Side chains at the interface of a minibinder and citrate synthase

The surface we are looking at, on citrate synthase from Pseudomonadota, combines largely nonpolar stretches of helix with loops rich in histidine. A minibinder of 66 residues covers it with two helices.

Here is the target: MTTTSIATSDETSITIRGNDLVADLIGGIGFTEMIYLLFTGRRPDKSDMRVLDACLVTLAEHGFTPGAIATRLIADAVPDQMQSAIAGGLLTVGGIYAGSMEGCAQMLVEAVAADDRDAHISAVVADHVARKAPIHGFGHARHKPDDPRSPALLKVAEEAGRSGKYVAALLAFGEEFDRQRGRHMTINATGAIAALLLEIGIEADIARGVALVSRTAGLVGHVLEEKQTRSARAIAEATRKAVPYAPAEN

And here is the starting binder: SSDELEKKLGQLIIKMLQAVAELKRLEKAYEENGKDPDIESKIIEAENRIEDLSERIQEQWVKVMS

Backbone model:
Amino acid sequence: MTTTSIATSDETSITIRGNDLVADLIGGIGFTEMIYLLFTGRRPDKSDMRVLDACLVTLAEHGFTPGAIATRLIADAVPDQMQSAIAGGLLTVGGIYAGSMEGCAQMLVEAVAADDRDAHISAVVADHVARKAPIHGFGHARHKPDDPRSPALLKVAEEAGRSGKYVAALLAFGEEFDRQRGRHMTINATGAIAALLLEIGIEADIARGVALVSRTAGLVGHVLEEKQTRSARAIAEATRKAVPYAPAEN
Amino acid sequence: SSDELEKKLGQLIIKMLQAVAELKRLEKAYEENGKDPDIESKIIEAENRIEDLSERIQEQWVKVMS
Repeated sequence: MTTTSIATSDETSITIRGNDLVADLIGGIGFTEMIYLLFTGRRPDKSDMRVLDACLVTLAEHGFTPGAIATRLIADAVPDQMQSAIAGGLLTVGGIYAGSMEGCAQMLVEAVAADDRDAHISAVVADHVARKAPIHGFGHARHKPDDPRSPALLKVAEEAGRSGKYVAALLAFGEEFDRQRGRHMTINATGAIAALLLEIGIEADIARGVALVSRTAGLVGHVLEEKQTRSARAIAEATRKAVPYAPAEN
Repeated sequence: SSDELEKKLGQLIIKMLQAVAELKRLEKAYEENGKDPDIESKIIEAENRIEDLSERIQEQWVKVMS
């Protein structure tokens, strides 16, 4: 028999994850707690909320990403359909950021579950170094020597008492990479967020949902700005200039 | 020149869109081929490239609009 544990209502009440919406949630919790409750079915403590909030803040906006550009172009073409512009932008999130976040989270879970964590980490790192392959959650094309977001996120986890076994495994991966490569590789924000979500009981396979919820806020900002100071013409002009016409050869 | 700045912005946007298309192709191949680790590595490389291009586009945008 198919059931739901998300929400129900009758003539006088609305229940969300076993909590009275009117009596307990409206005015009683913040939106970050509501996200956690919807995703996990559990009430978070203040430490869980602080960590999740930091992750949401970090993921919300990152400039002219593929999603932001797609959102702006759709908003310009169909100006009274914000939902269409946002949906178009969100189509890019799942493959771009959530994939590496989920992959890093799976890697950390495997390392923590191993009989000998450090031997497991050493073997994984050795394989990636030998193949000259990148690894989820490490490296950044522009931020050298370190992604400044990662230490900020890890500090939040430390202050909240959420610097546990997944954070420890993440740091151990970083140390082993530096040792085997002979030069430093940064933990990027994706890696830090993967570890932090695991520390607060958000499973790797739902981490994508955190990114999607967060990015929607940034995309709304892009829709609103496009209505005020249109970028779509500048984008079209730039691409026209980059791809000149050439007649086909006979 | 202003014309050269705009051309560079357009080239970065085109490169980013090409990288997004490649990432979508790789994601499909990854699922269809038993989550092959070699394909996974290419996915990571594509994601990193898209992030780099997005930052370069934002920097170039400032130059064009200044």

All structures and binding outcomes here are predicted by a computer model, not measured. Each mutant is made from the running best binder and compared with it.

We begin with L17->F and E55->D, and predicted binding is greatly improved. In helix 1, L17 has no steady contact, whereas F17 rests against target P66 and I69. In helix 2, D55 keeps the salt bridge to target R142 but loses hydrogen bonds to H62 and H140, while binder S54 gains backbone partners. The ring plausibly fills a nonpolar gap, though we cannot separate the substitutions. Both carry forward.

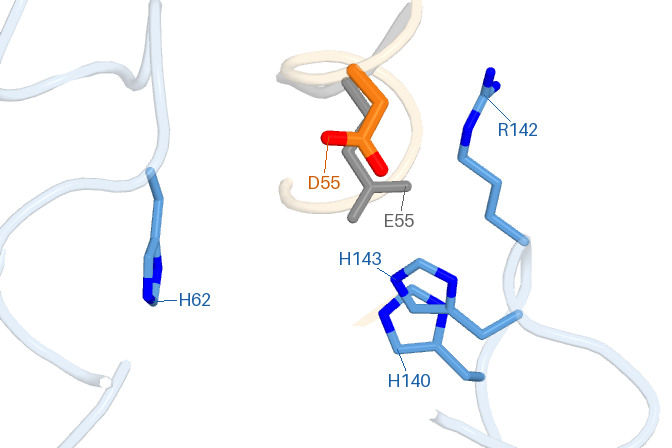
E55->D near target H62, H140 and R142, with the old side chain gray, the new one orange and target residues blue. Throughout, dashed lines are the polar contacts of just the one model drawn; the discussion ignores those that don't recur across predictions.

With K7->I and M16->Q, predicted binding is unchanged. I7 meets target K241, which the lysine only grazes, and Q16 keeps methionine's contact with target P66 but not T65. Gains and losses elsewhere may cancel, and we keep neither substitution.

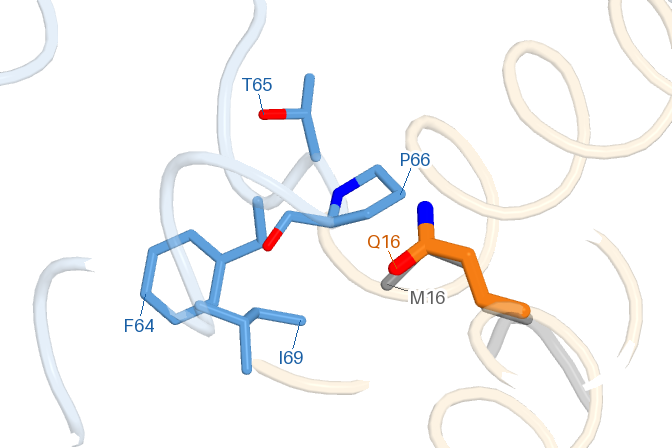
M16->Q beside target F64, T65, P66 and I69.

E27->Y is predicted to be tolerated, without benefit. The glutamate skims target G95 and I96, while tyrosine lies against G95. Binder K24 and Q58 lose hydrogen bonds to the target backbone, perhaps offsetting that contact. The running best stands.

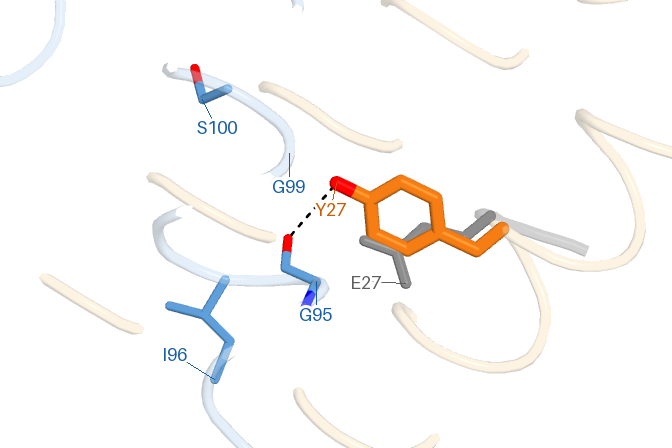
E27->Y near target G95, I96, G99 and S100.

S41->I leaves the modelled interaction about as strong as before. Serine touches target P134, and isoleucine also reaches A133. This extra nonpolar contact seems to add little, so serine stays.

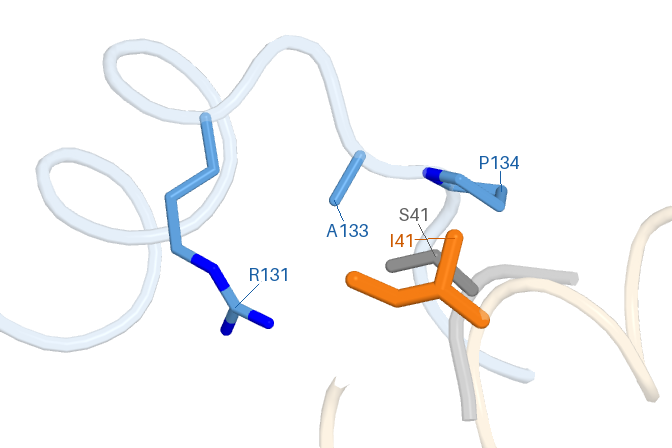
S41->I with target R131, A133 and P134.

S54->T makes no appreciable difference to predicted binding. Serine hydrogen bonds to the backbone of target F64 and T65, whereas threonine, with its added methyl group, simply nestles against them. The trade looks even, and the running best holds.

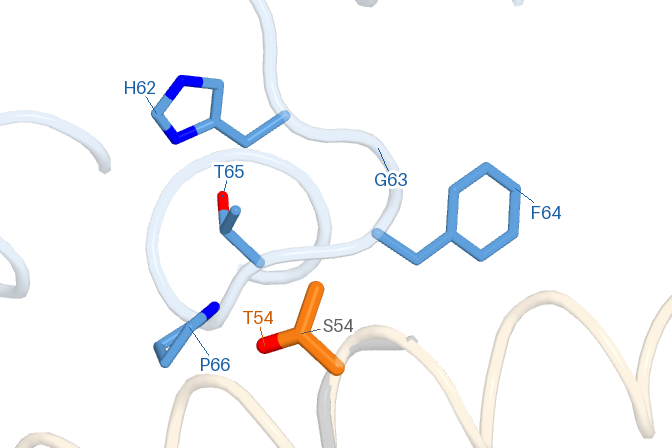
S54->T alongside target residues H62 through P66.

Now combine M16->Q with S54->T, and the modelled interaction gets stronger. Q16 exchanges methionine's contact with target T65 for a hydrogen bond to the F64 backbone. T54 gives up serine's backbone bonds and leans on target T65. Neither helped in its earlier setting, so they may be complementary, with glutamine satisfying backbone that threonine leaves free. Both enter the running best.

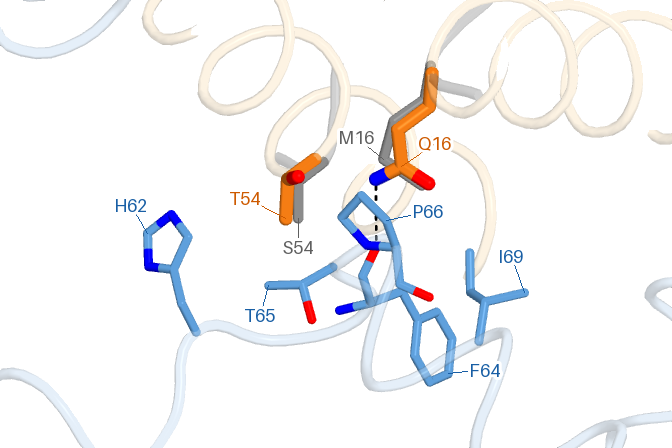
M16->Q and S54->T around target F64, T65 and P66.

The mutant with I44->S and E51->W is a poorer predicted binder. S44 still touches target P134 but no longer H136. W51 reaches target H62, I96 and Y97, at the cost of glutamate's hydrogen bond to H140 and salt bridge to R149. Either loss could be responsible, and we drop the pair.

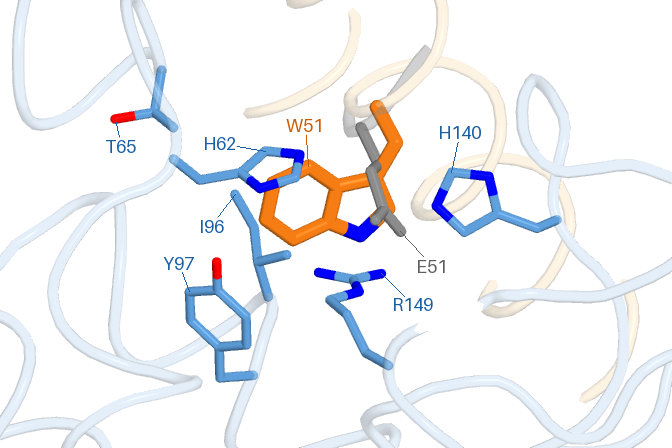
E51->W among target H62, I96, Y97, H140 and R149.

After E27->Q, predicted binding stays level. Where glutamate only brushes target G95, the amide hydrogen bonds to the G94 backbone. Such a bond may merely replace one with water, and we retain E27.

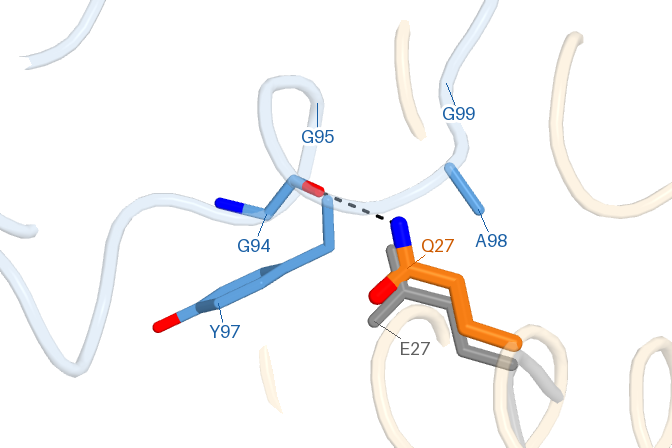
E27->Q near target G94, G95 and G99.

Together, D52->E and R56->E are predicted to be neutral. Either acid at position 52 touches target A141. R56 sits close to the like charge of target R142, and E56 removes that clash but finds no steady partner. The repulsion apparently costs little, and neither substitution is kept.

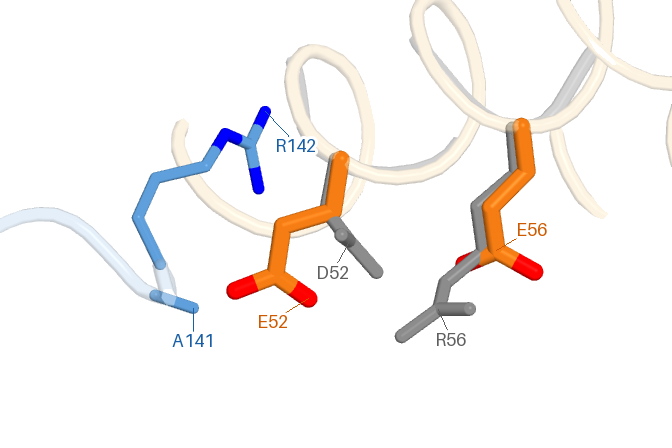
D52->E and R56->E beside target A141 and R142.

I57->V gives an equally good predicted binder. The shorter side chain largely withdraws from target F64, suggesting some slack in this nonpolar contact. With nothing gained overall, isoleucine remains.

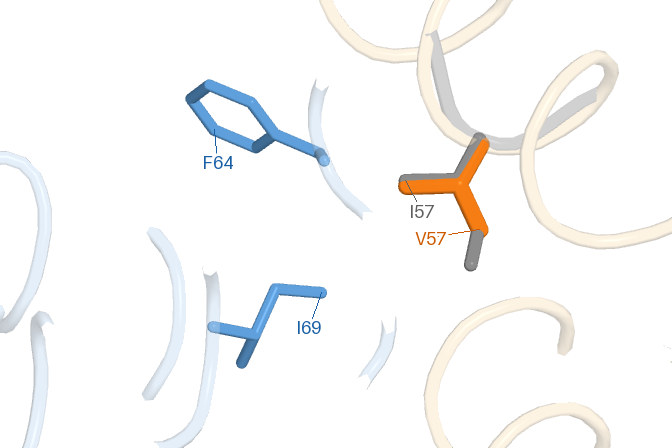
I57->V with target F64 and I69.

Pairing K24->A with I44->K is predicted to be severely damaging. Alanine cannot make K24's hydrogen bond to the backbone of target L91. K44 touches target P134 and H136 as isoleucine does, but brings a charge to a spot that may prefer hydrocarbon. Either could matter, and both are discarded.

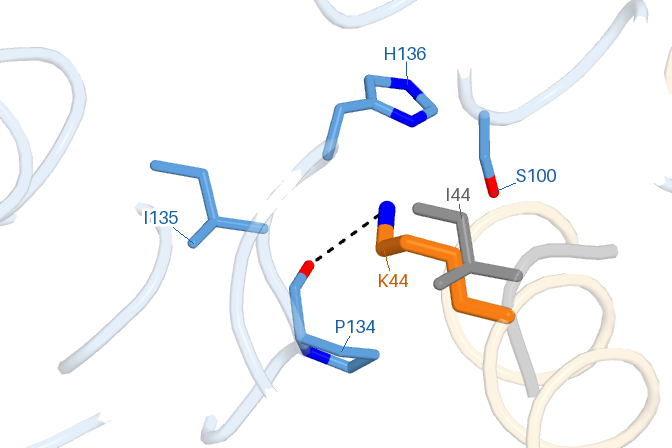
I44->K near target S100, P134, I135 and H136.

With Q16->F and E59->D, predicted binding is sharply reduced. In the running best, Q16 hydrogen bonds to the target F64 backbone and E59 pairs with target R142. This mutant cannot be placed reliably on the target, so we have no new contacts to read. Phenylalanine lacks the amide and aspartate has less reach, but those explanations are conjecture. We keep neither.

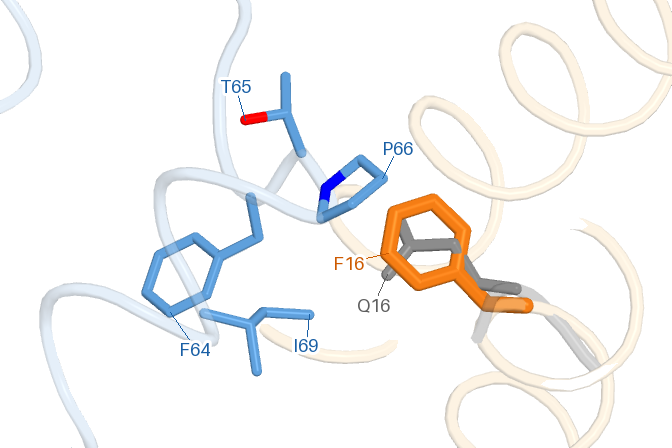
Q16->F with target F64, T65, P66 and I69.

Take I14->S with F17->Y, and the modelled interaction gets weaker. Y17 preserves the ring's contacts with target P66 and I69 and adds hydrogen bonds to the backbone of P66 and A70. Serine, however, surrenders most of isoleucine's contact with target T239 and V243. That loss may outweigh the new bonds, although tyrosine is not tested alone. The pair is set aside.

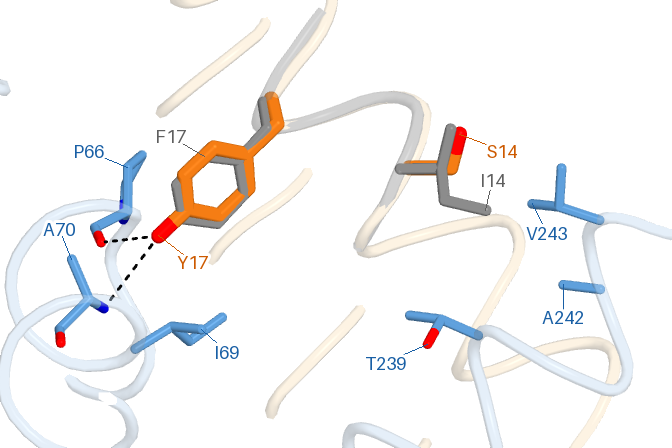
F17->Y and I14->S with target P66, I69, A70, T239 and V243.

Q58->N is predicted to be advantageous. Glutamine hardly engages target G63 and F64, whereas asparagine hydrogen bonds to the backbone of H62 and F64. The chemistry is the same, so the shorter side chain probably positions its amide better against this loop. N58 joins the running best.

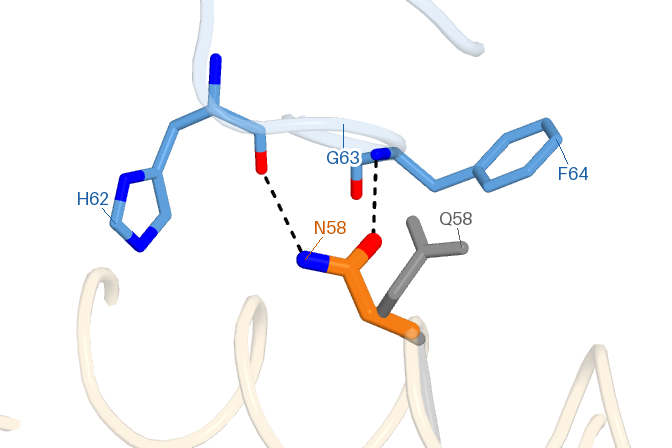
Q58->N beside target H62, G63 and F64.

V20->Y with I57->W makes a far poorer predicted binder. Y20 keeps valine's contact with target T92 but loses P66, while W57 stays on target F64 and adds I235. Binder T54 and D55 both lose contact with target H62, hinting that the extra bulk shifts the helices. Neither substitution goes forward.

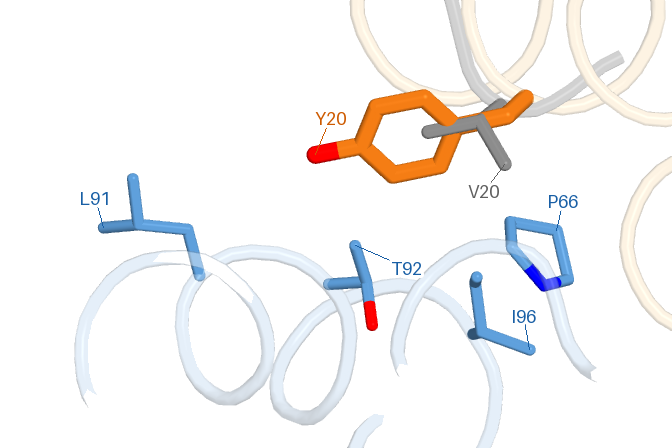
V20->Y among target P66, L91, T92 and I96.

For G10->W with E51->T, the modelled interaction gets much weaker. Glycine scarcely meets the target, while tryptophan spreads across target I235, A238, T239, A242 and V243. T51 still touches target H140 but loses the hydrogen bond there and the R149 salt bridge. The cause could be those missing bonds, or tryptophan wedging its neighbours away, since binder L9 and Q11 lose contacts. The running best is retained.

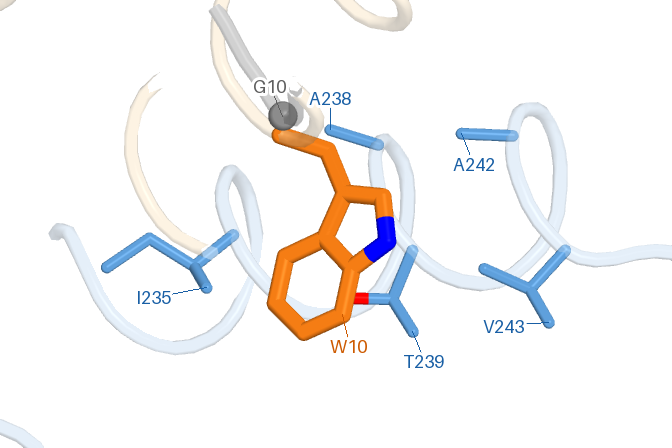
G10->W with target I235, A238, T239, A242 and V243.

The best design overall carries M16->Q, L17->F, S54->T, E55->D and Q58->N, and its predicted binding is far stronger than the start's. Its sequence is: SSDELEKKLGQLIIKQFQAVAELKRLEKAYEENGKDPDIESKIIEAENRIEDLTDRINEQWVKVMS

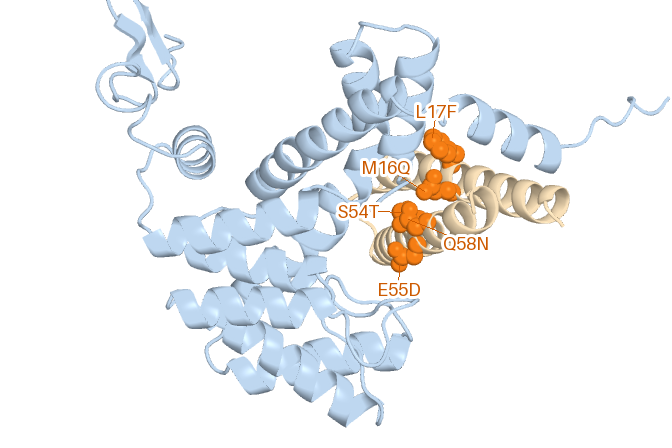
The whole final complex, target pale blue and binder pale orange, with side chains that differ from the start as orange spheres.

So what does this target want? The predictions favor polar side chains that fit the target backbone from H62 to T65: binder N58, and Q16 together with T54. They favor an aromatic ring at binder position 17 over target P66 and I69, though its gain is shared with D55. The best model also keeps aliphatic side chains at binder positions 14, 20 and 44, K24 on the target L91 backbone, and the acids E51 and E59 facing target R149 and R142.

What to avoid is less certain, because every damaging mutant carries a pair of substitutions. With that caution, the predictions disfavor large aromatics at binder positions 10, 16, 20 and 57, polar replacements for I14 or I44, and removing K24 or E51. Extra contact alone, as at binder positions 27 and 41, brings no predicted gain.